# Editing an antibody against a DUF6036 domain-containing protein

The antibody Fv studied here covers a mostly helical surface of a DUF6036 domain-containing protein from Bacillota. Acidic and polar side chains lie on this surface beside exposed hydrophobic ones, with a short loop between the helices. All structures and outcomes described here are computed predictions rather than measurements.

Target sequence, possibly one domain of the protein: MLEYESTIISPKYKERAIKLNKFRYLNVYLLSPEDIIVSKIIRLEQKDIEDIDELIEIADKELINQIIDEVLLRDDLYESKKNQFIKRLPQFKERYYV

Starting design: VH: EVQLQESGPGLAKPSQTLSLTCSVTGSSITSGYWNWIRKFPGNKLEYMGYINYSGSTLYNPSLKSQISITRDTSKNHYYLQLNSVTTEDTATYYCARAFSSFQGLGVWGTGTTVTVSS VL: DIVLTQSPASLPVSLGQRATISCRASKSLSKSGSYHMHWYQQKPGQPPKPLIYLLFLLASGVPARFSGSGSGTDFTLNIHPVEEEDAATYYCQHVSEYGSTFGGGTKLEIK

Co-folded model of the target and the binder:
């Protein structure tokens, strides 16, 4: 149960996510590898880098850039959060050639 | 390192079709967004359009009736075709890469100058 | 659809001073739209070089004396202190889902 406004993810994450149907009264989703990768960009600490390193092998880099654009187009993020996300992009893109 | 190089005729006559090539090294054109921009003698820049990683295009509305952007992924080239040129199409033509349609133009070619005159 | 008007067209400035270049949008950009302003530097005989991405992010190799800011209709590029190598023409660019447009350019000259 994630509050979309409190998480730096694309508003379209459900279009790519796998819904888990074994939970009654809960809607549980597994994010796509690409959505998970983008969600880690704002922090981009050692744990995030280790997770991204594993996921990048199965990820579509063009979809990663599309998801980055979807995050940049959100109007509901606080300026400080959007600015922090943007400041992490050079390091992320350099390391993963995205 | 990604590098882009334009090539073209240098001269064209009014009413002809202008054809330019962008040769790309250091990255596959099946990744990213591949743009054309031109600079007029008065130093104004005009964005012309792109072809992206999937072959989808976007064109400047003012050029829509004249412009075509295509690619050859086996050669890693993309192309600009501008129909029915006039002397007002005299410009330096640049190719450039972006990672997406919303991100900036990170790598530019050196430019090729085309003069359209009788 | 958006027209970008840069001012001044020509900007003479002394070494060590501040240069301020304006880019004004013909319509007020949304909160998110204001981030899709980019800046380029072009020296004679060279292609444009990326300078600033996404309103404020310095491109690789660009010194900290460059900065970008703005929102809505009013965007600025600041250079402080101005150095000899900064003599160039500067362009703003806005990108939307419908395409891209450039400002008319500002030529920075060292007095």
């Amino acid at each position: 149960m994630l509050e979309y406004e409190s998480t730096i993810i694309s508003p379209k994450y459900k279009e790519r996510a796998i819904k888990l149907n074994k939970f009654r009264y809960l809607n549980v989703y597994l994010l796509s590898p690409e959505d998970i990768i983008v969600s880690k960009i704002i922090r981009l600490e050692q744990k995030d880098i280790e997770d991204i390193d594993e996921l990048i092998e199965i990820a579509d880099k063009e979809l990663i850039n599309q998801i980055i654009d979807e995050v940049l187009l959100r109007d509901d993020l606080y300026e400080s959060k959007k600015n922090q996300f943007i400041k992490r992009l050079p390091q992320f893109k350099e390391r993963y050639y995205v | 390192e990604v590098q882009l190089q334009e090539s073209g005729p240098g001269l064209a006559k009014p009413s002809q079709t202008l054809s330019l090539t962008c040769s790309v090294t250091g990255s596959s054109i099946t990744s990213g967004y591949w743009n054309w921009i031109r600079k007029f003698p008065g130093n104004k820049l005009e964005y012309m359009g792109y072809i992206n990683y999937s072959g989808s295009t976007l064109y400047n509305p003012s050029l829509k009736s004249q412009i075509s952007i295509t690619r050859d992924t086996s050669k890693n080239h993309y192309y600009l075709q501008l129909n029915s040129v006039t002397t007002e199409d005299t410009a330096t033509y640049y190719c450039a890469r972006a990672f997406s349609s919303f991100q900036g133009l990170g790598v530019w070619g050196t430019g090729t100058t085309v003069t359209v005159s009788s | 659809d958006i027209v970008l008007t840069q001012s001044p067209a020509s900007l003479p400035v002394s070494l060590g001073q501040r240069a301020t270049i304006s880019c004004r949008a013909s319509k007020s950009l949304s909160k998110s739209g204001s981030y899709h302003m980019h800046w380029y530097q072009q020296k004679p005989g060279q292609p444009p070089k990326p300078l600033i991405y996404l309103l404020f992010l310095l491109a690789s190799g660009v010194p900290a004396r460059f900065s970008g800011s703005g929102s809505g209709t009013d965007f600025t590029l600041n250079i402080h202190p101005v150095e000899e190598e900064d003599a160039a023409t500067y362009y703003c660019q806005h990108v939307s889902e419908y395409g891209s447009t450039f400002g008319g350019g500002t030529k920075l000259e060292i007095k």

H: marks heavy-chain residues and L: marks light-chain residues, numbered sequentially along each chain. Residues without a prefix belong to the target. Each trial edits the reference, meaning the best design so far, and is compared with it.

## Trial 1: L:Y35D

Problem: In CDR-L1, L:Y35 rests against K82, N83 and I86 and hydrogen-bonds to N83. What does aspartate do here?

Solution: The design is predicted to bind far worse, and the edit is dropped. No reliable pose emerges. Aspartate probably lacks the reach and broad surface with which tyrosine covers this helix.

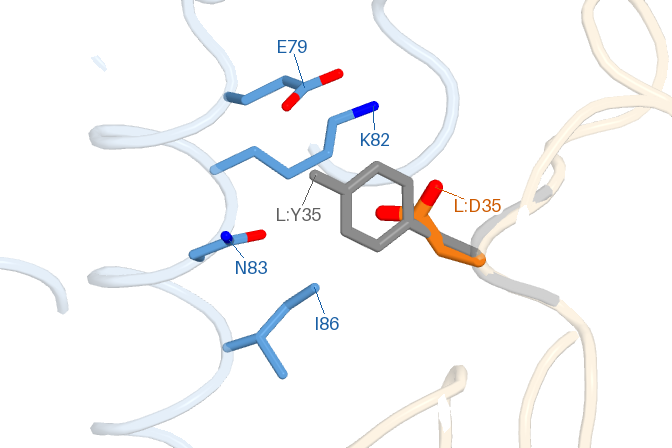
L:Y35D laid onto the earlier pose near E79, K82, N83 and I86, with the old side chain gray, the new one orange and target residues blue. Each close-up shows one of several predicted models, with close polar atoms joined by dashes; the description keeps to bonds found in a majority of the models.

## Trial 2: L:S30R

Problem: L:S30 in CDR-L1 only grazes D75 in the target's loop. How does a positively charged arginine compare?

Solution: Predicted binding is essentially unchanged, so serine stays. Arginine forms a salt bridge with D75, but the cost of taking both charges out of water may cancel the attraction.

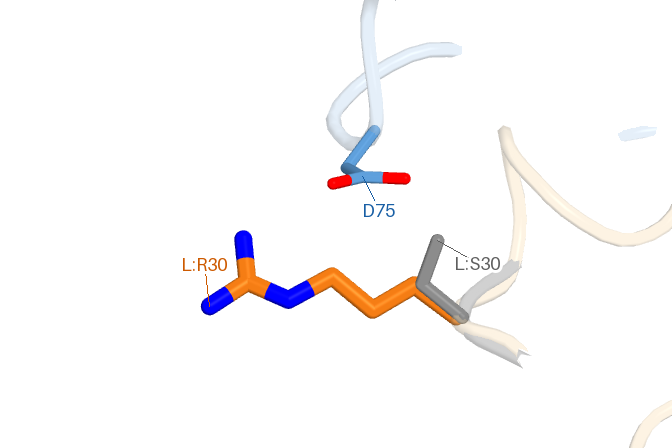
L:S30R shown with D75.

## Trial 3: L:S32Y

Problem: L:S32 in CDR-L1 sits against L73, hydrogen-bonds to its backbone, and bonds to D75 through both side chain and backbone. What happens with tyrosine?

Solution: The modelled interface deteriorates sharply, and serine is retained. The variant cannot be placed with confidence. A large ring likely cannot fit where the small hydroxyl meets the target's loop.

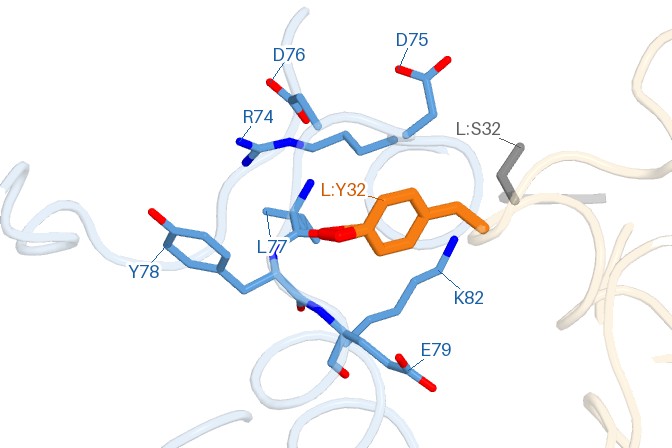
L:S32Y beside the target stretch from R74 to E79, and K82.

## Trial 4: H:F99P

Problem: H:F99 in CDR-H3 leans on V98, the target's last residue. What follows from exchanging it for proline?

Solution: This is a predicted gain, and H:F99P enters the reference. Proline only brushes E62, N65 and K93, so new contacts hardly explain the result. Removing the bulky ring may let the loop settle more comfortably.

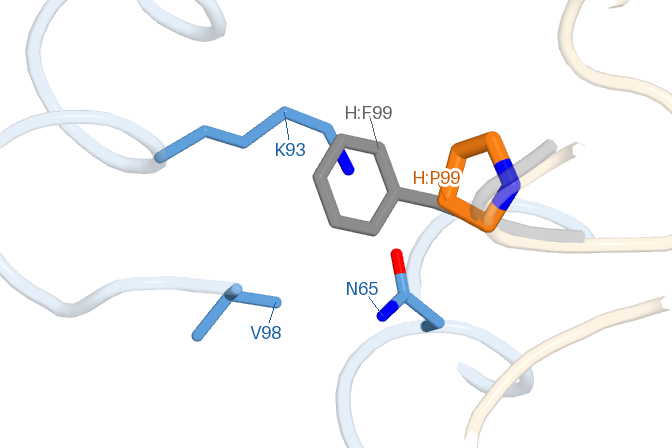
H:F99P with N65, K93 and V98.

## Trial 5: H:F102L

Problem: H:F102 in CDR-H3 lies against D69 and L73. How does leucine fare in its place?

Solution: The design is predicted to bind better, and H:F102L is carried forward. Leucine touches the same residues. Its smaller, branched side chain plausibly fits L73 while crowding the charged D69 less.

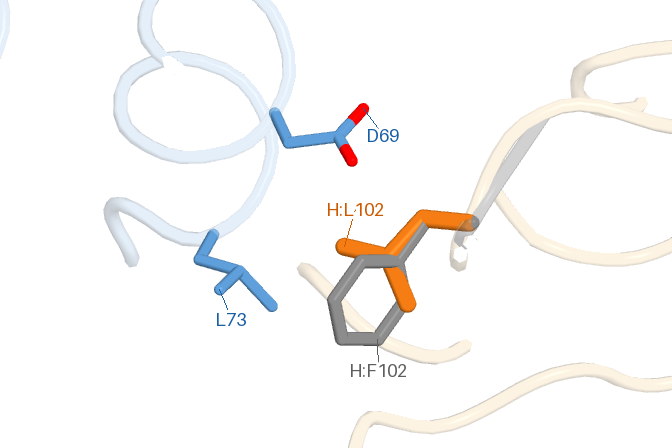
H:F102L with D69 and L73.

## Trial 6: L:H36L

Problem: L:H36 in CDR-L1 contacts L72. What is the effect of replacing this histidine with leucine?

Solution: The modelled interface improves, so L:H36L joins the reference. The new side chain makes only faint contact with L72 and L73. The benefit may come from removing a polar ring beside a hydrophobic patch, although the contacts do not establish this.

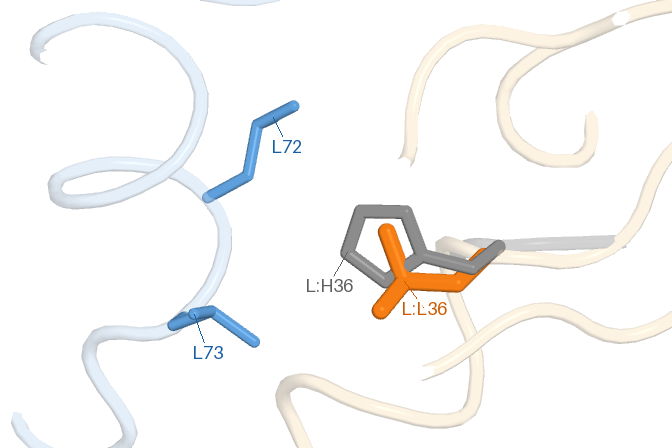
L:H36L with L72 and L73.

## Trial 7: H:Y53I

Problem: H:Y53 in CDR-H2 rests on E62. What changes with the aliphatic isoleucine?

Solution: The edit is predicted to be harmless but no improvement, and it is not kept. Isoleucine still rests on E62, and H:Q103 gains a hydrogen bond to the backbone of N65. The aromatic ring appears dispensable.

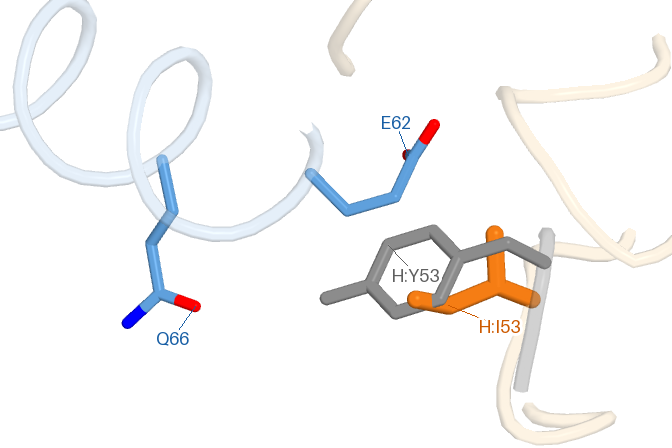
H:Y53I with E62 and Q66.

## Trial 8: H:Y53H

Problem: Histidine is a smaller ring that can carry a positive charge. How does it compare with H:Y53 against E62?

Solution: Predicted binding stays about the same, and tyrosine remains. Histidine lies against E62 without forming a salt bridge, suggesting that the position gains little from its polarity.

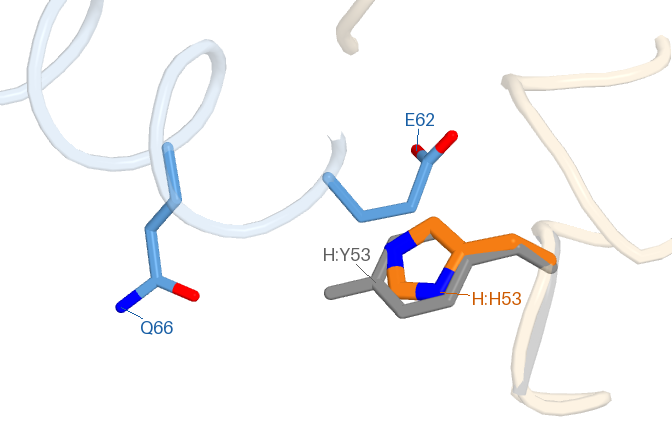
H:Y53H with E62 and Q66.

## Trial 9: L:Y53W

Problem: On the light chain, the framework residue L:Y53 just reaches P90. What does the larger tryptophan do?

Solution: There is no clear predicted gain or loss, so the reference stands. Tryptophan makes no consistent target contact, while L:S32 settles against D75. This position is probably too peripheral for a bigger ring to matter.

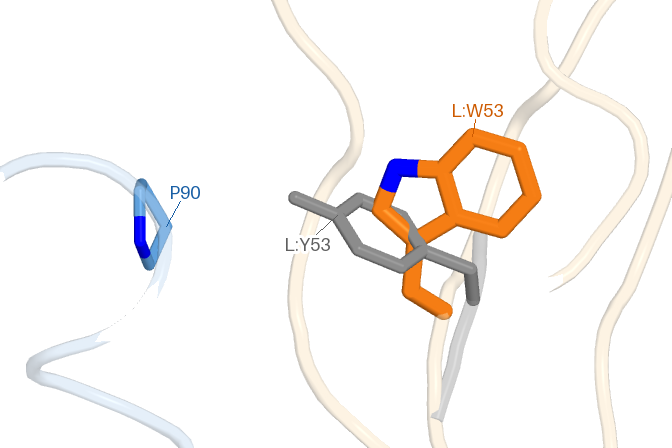
L:Y53W with P90.

## Trial 10: H:Y53G

Problem: Glycine removes the side chain that H:Y53 lays against E62. How does the design respond?

Solution: The design is predicted to bind about as well, and the edit is set aside. Glycine has no lasting target contact, and H:S31 loses its hydrogen bond to E62. Both interactions therefore seem to contribute little.

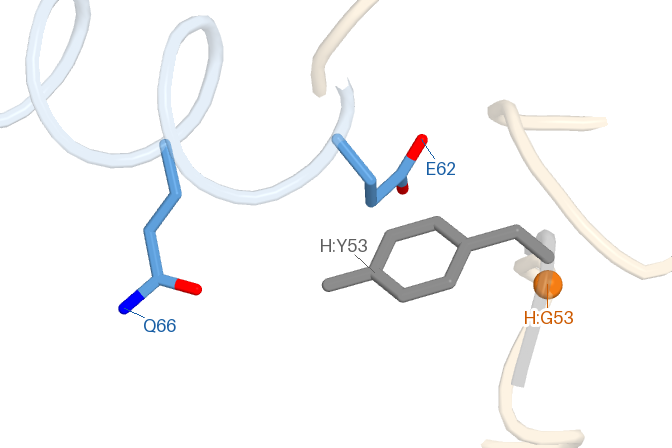
H:Y53G with E62 and Q66.

## Trial 11: H:S100L

Problem: H:S100 in CDR-H3 hydrogen-bonds to D69. What comes of putting leucine there?

Solution: Predicted binding is greatly reduced, and serine stays. Leucine presses against N65 and D69, but the serine's hydrogen bond is gone, and H:Q103 loses its bonds to both residues. The hydrophobic bulk likely disrupts a polar network and covers D69 without offering it a partner.

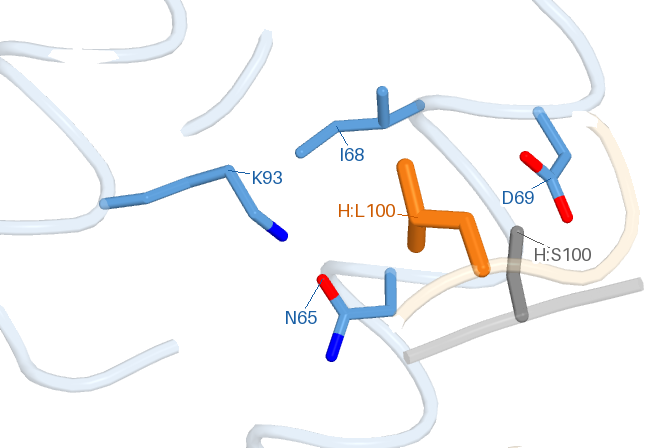
H:S100L with N65, I68, D69 and K93.

## Trial 12: H:P99T

Problem: H:P99 in the reference lightly touches E62, N65 and K93. How does threonine perform?

Solution: The modelled interface holds level, and proline is kept. Threonine skims the same residues and V98, while H:Q103 gains contact with L72 and loses its hydrogen bond to N65. The earlier gain here thus seems to reflect smaller size more than proline's rigidity.

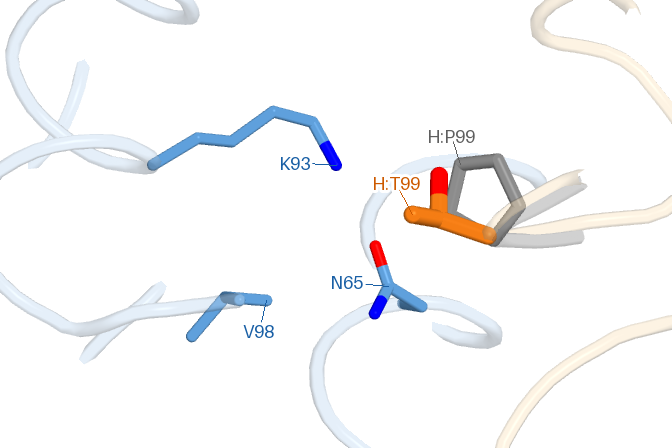
H:P99T with N65, K93 and V98.

## Trial 13: L:L57I

Problem: L:L57 in CDR-L2 covers I86 and P90. What does its isomer isoleucine change?

Solution: Predicted binding is much the same, leaving leucine in place. Isoleucine keeps both contacts and also reaches K87, and H:Q103 gains a hydrogen bond to the N65 backbone. Either hydrophobic shape apparently suits this patch.

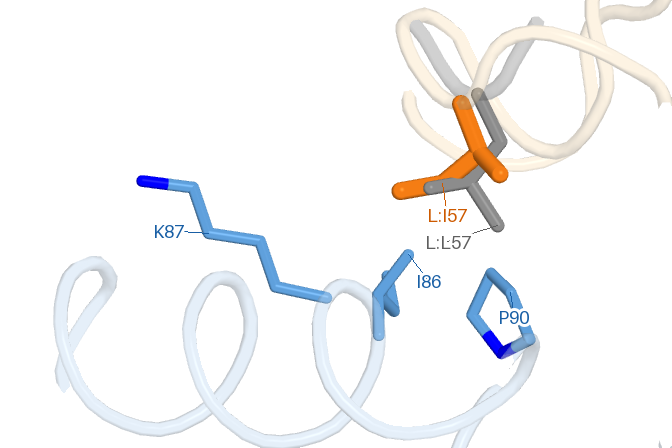
L:L57I with I86, K87 and P90.

## Trial 14: H:S101N

Problem: H:S101 in CDR-H3 makes slight contact with D69. What happens with asparagine?

Solution: The edit is predicted to be neutral and is not adopted. The backbones of H:N101 and H:L102 now hydrogen-bond to D69. That carboxylate already has partners in H:S100 and H:Q103, so further bonds may add little.

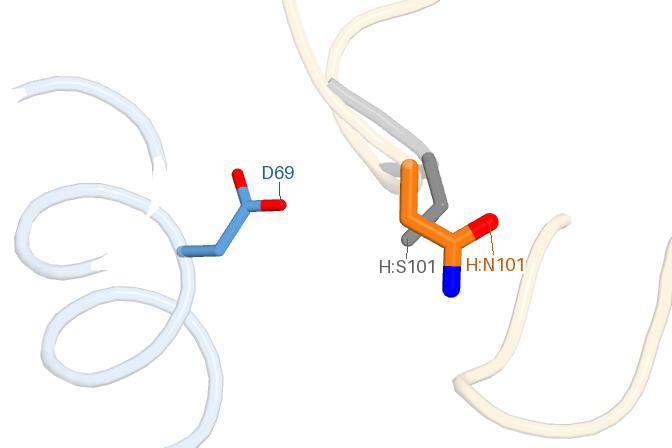
H:S101N with D69.

## Trial 15: H:Y53N

Problem: How does the small, polar asparagine compare with H:Y53 at its contact with E62?

Solution: Predicted binding is about unchanged, and tyrosine is retained. Asparagine also rests on E62. Together with isoleucine, histidine and glycine, it suggests that this position is largely indifferent to side-chain chemistry.

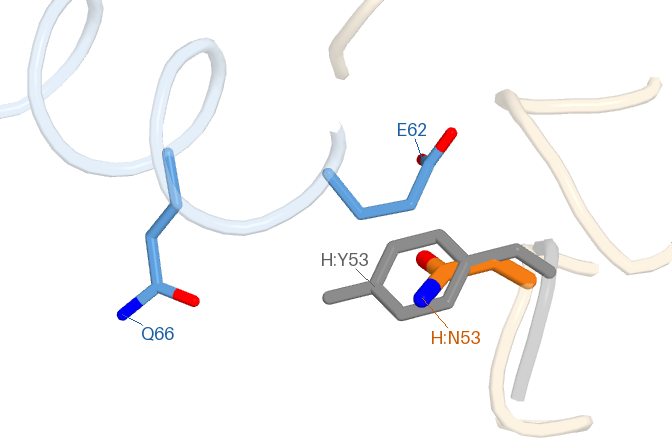
H:Y53N with E62 and Q66.

## The resulting design

The best design overall carries H:F99P/H:F102L/L:H36L. It is predicted to bind far better than the starting design, with a confidently modelled interface.

Final design: VH: EVQLQESGPGLAKPSQTLSLTCSVTGSSITSGYWNWIRKFPGNKLEYMGYINYSGSTLYNPSLKSQISITRDTSKNHYYLQLNSVTTEDTATYYCARAPSSLQGLGVWGTGTTVTVSS VL: DIVLTQSPASLPVSLGQRATISCRASKSLSKSGSYLMHWYQQKPGQPPKPLIYLLFLLASGVPARFSGSGSGTDFTLNIHPVEEEDAATYYCQHVSEYGSTFGGGTKLEIK

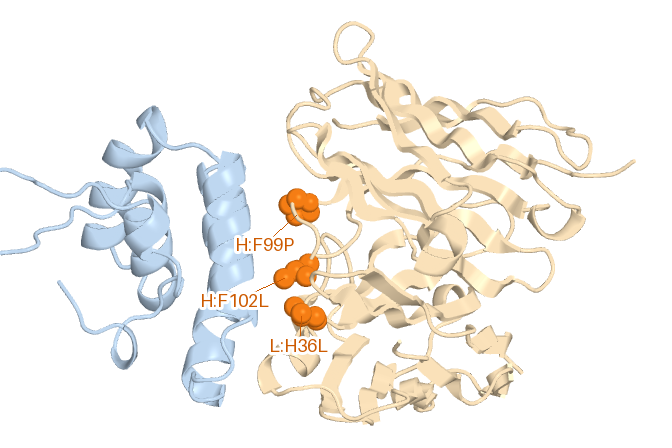
The final complex, with the target pale blue, the binder pale orange and the side chains that differ from the start as orange spheres.

## What this target wants from a binder

The predictions favor small hydroxyl side chains at two polar sites. H:S100 bonds to D69, alongside H:Q103, which links N65, D69 and K93. L:S32 holds the backbone of L73 and bonds to D75, while the nearby L:K31 bonds to the backbone of L77. Avoid bulk at either serine, since leucine at H:100 and tyrosine at L:32 each bring a large predicted loss.

On the helix bearing K82, N83 and I86, the predictions favor the tyrosine of L:Y35 over a short acidic side chain. L:L54, L:F56 and L:L57 extend the hydrophobic cover across L72, I86 and P90. Of these, only L:57 is varied, and it accepts isoleucine.

Near L72 and L73, leucine is favored over the original rings at H:102 and L:36. H:99 suits a compact residue, either proline or threonine.

H:S31, H:G32 and H:Y53 meet E62, but H:53 tolerates every replacement tried. An added salt bridge to D75 or extra backbone bonds to D69 bring no predicted gain. Overall, the predictions favor well-fitting side chains and intact polar networks over simply adding contacts.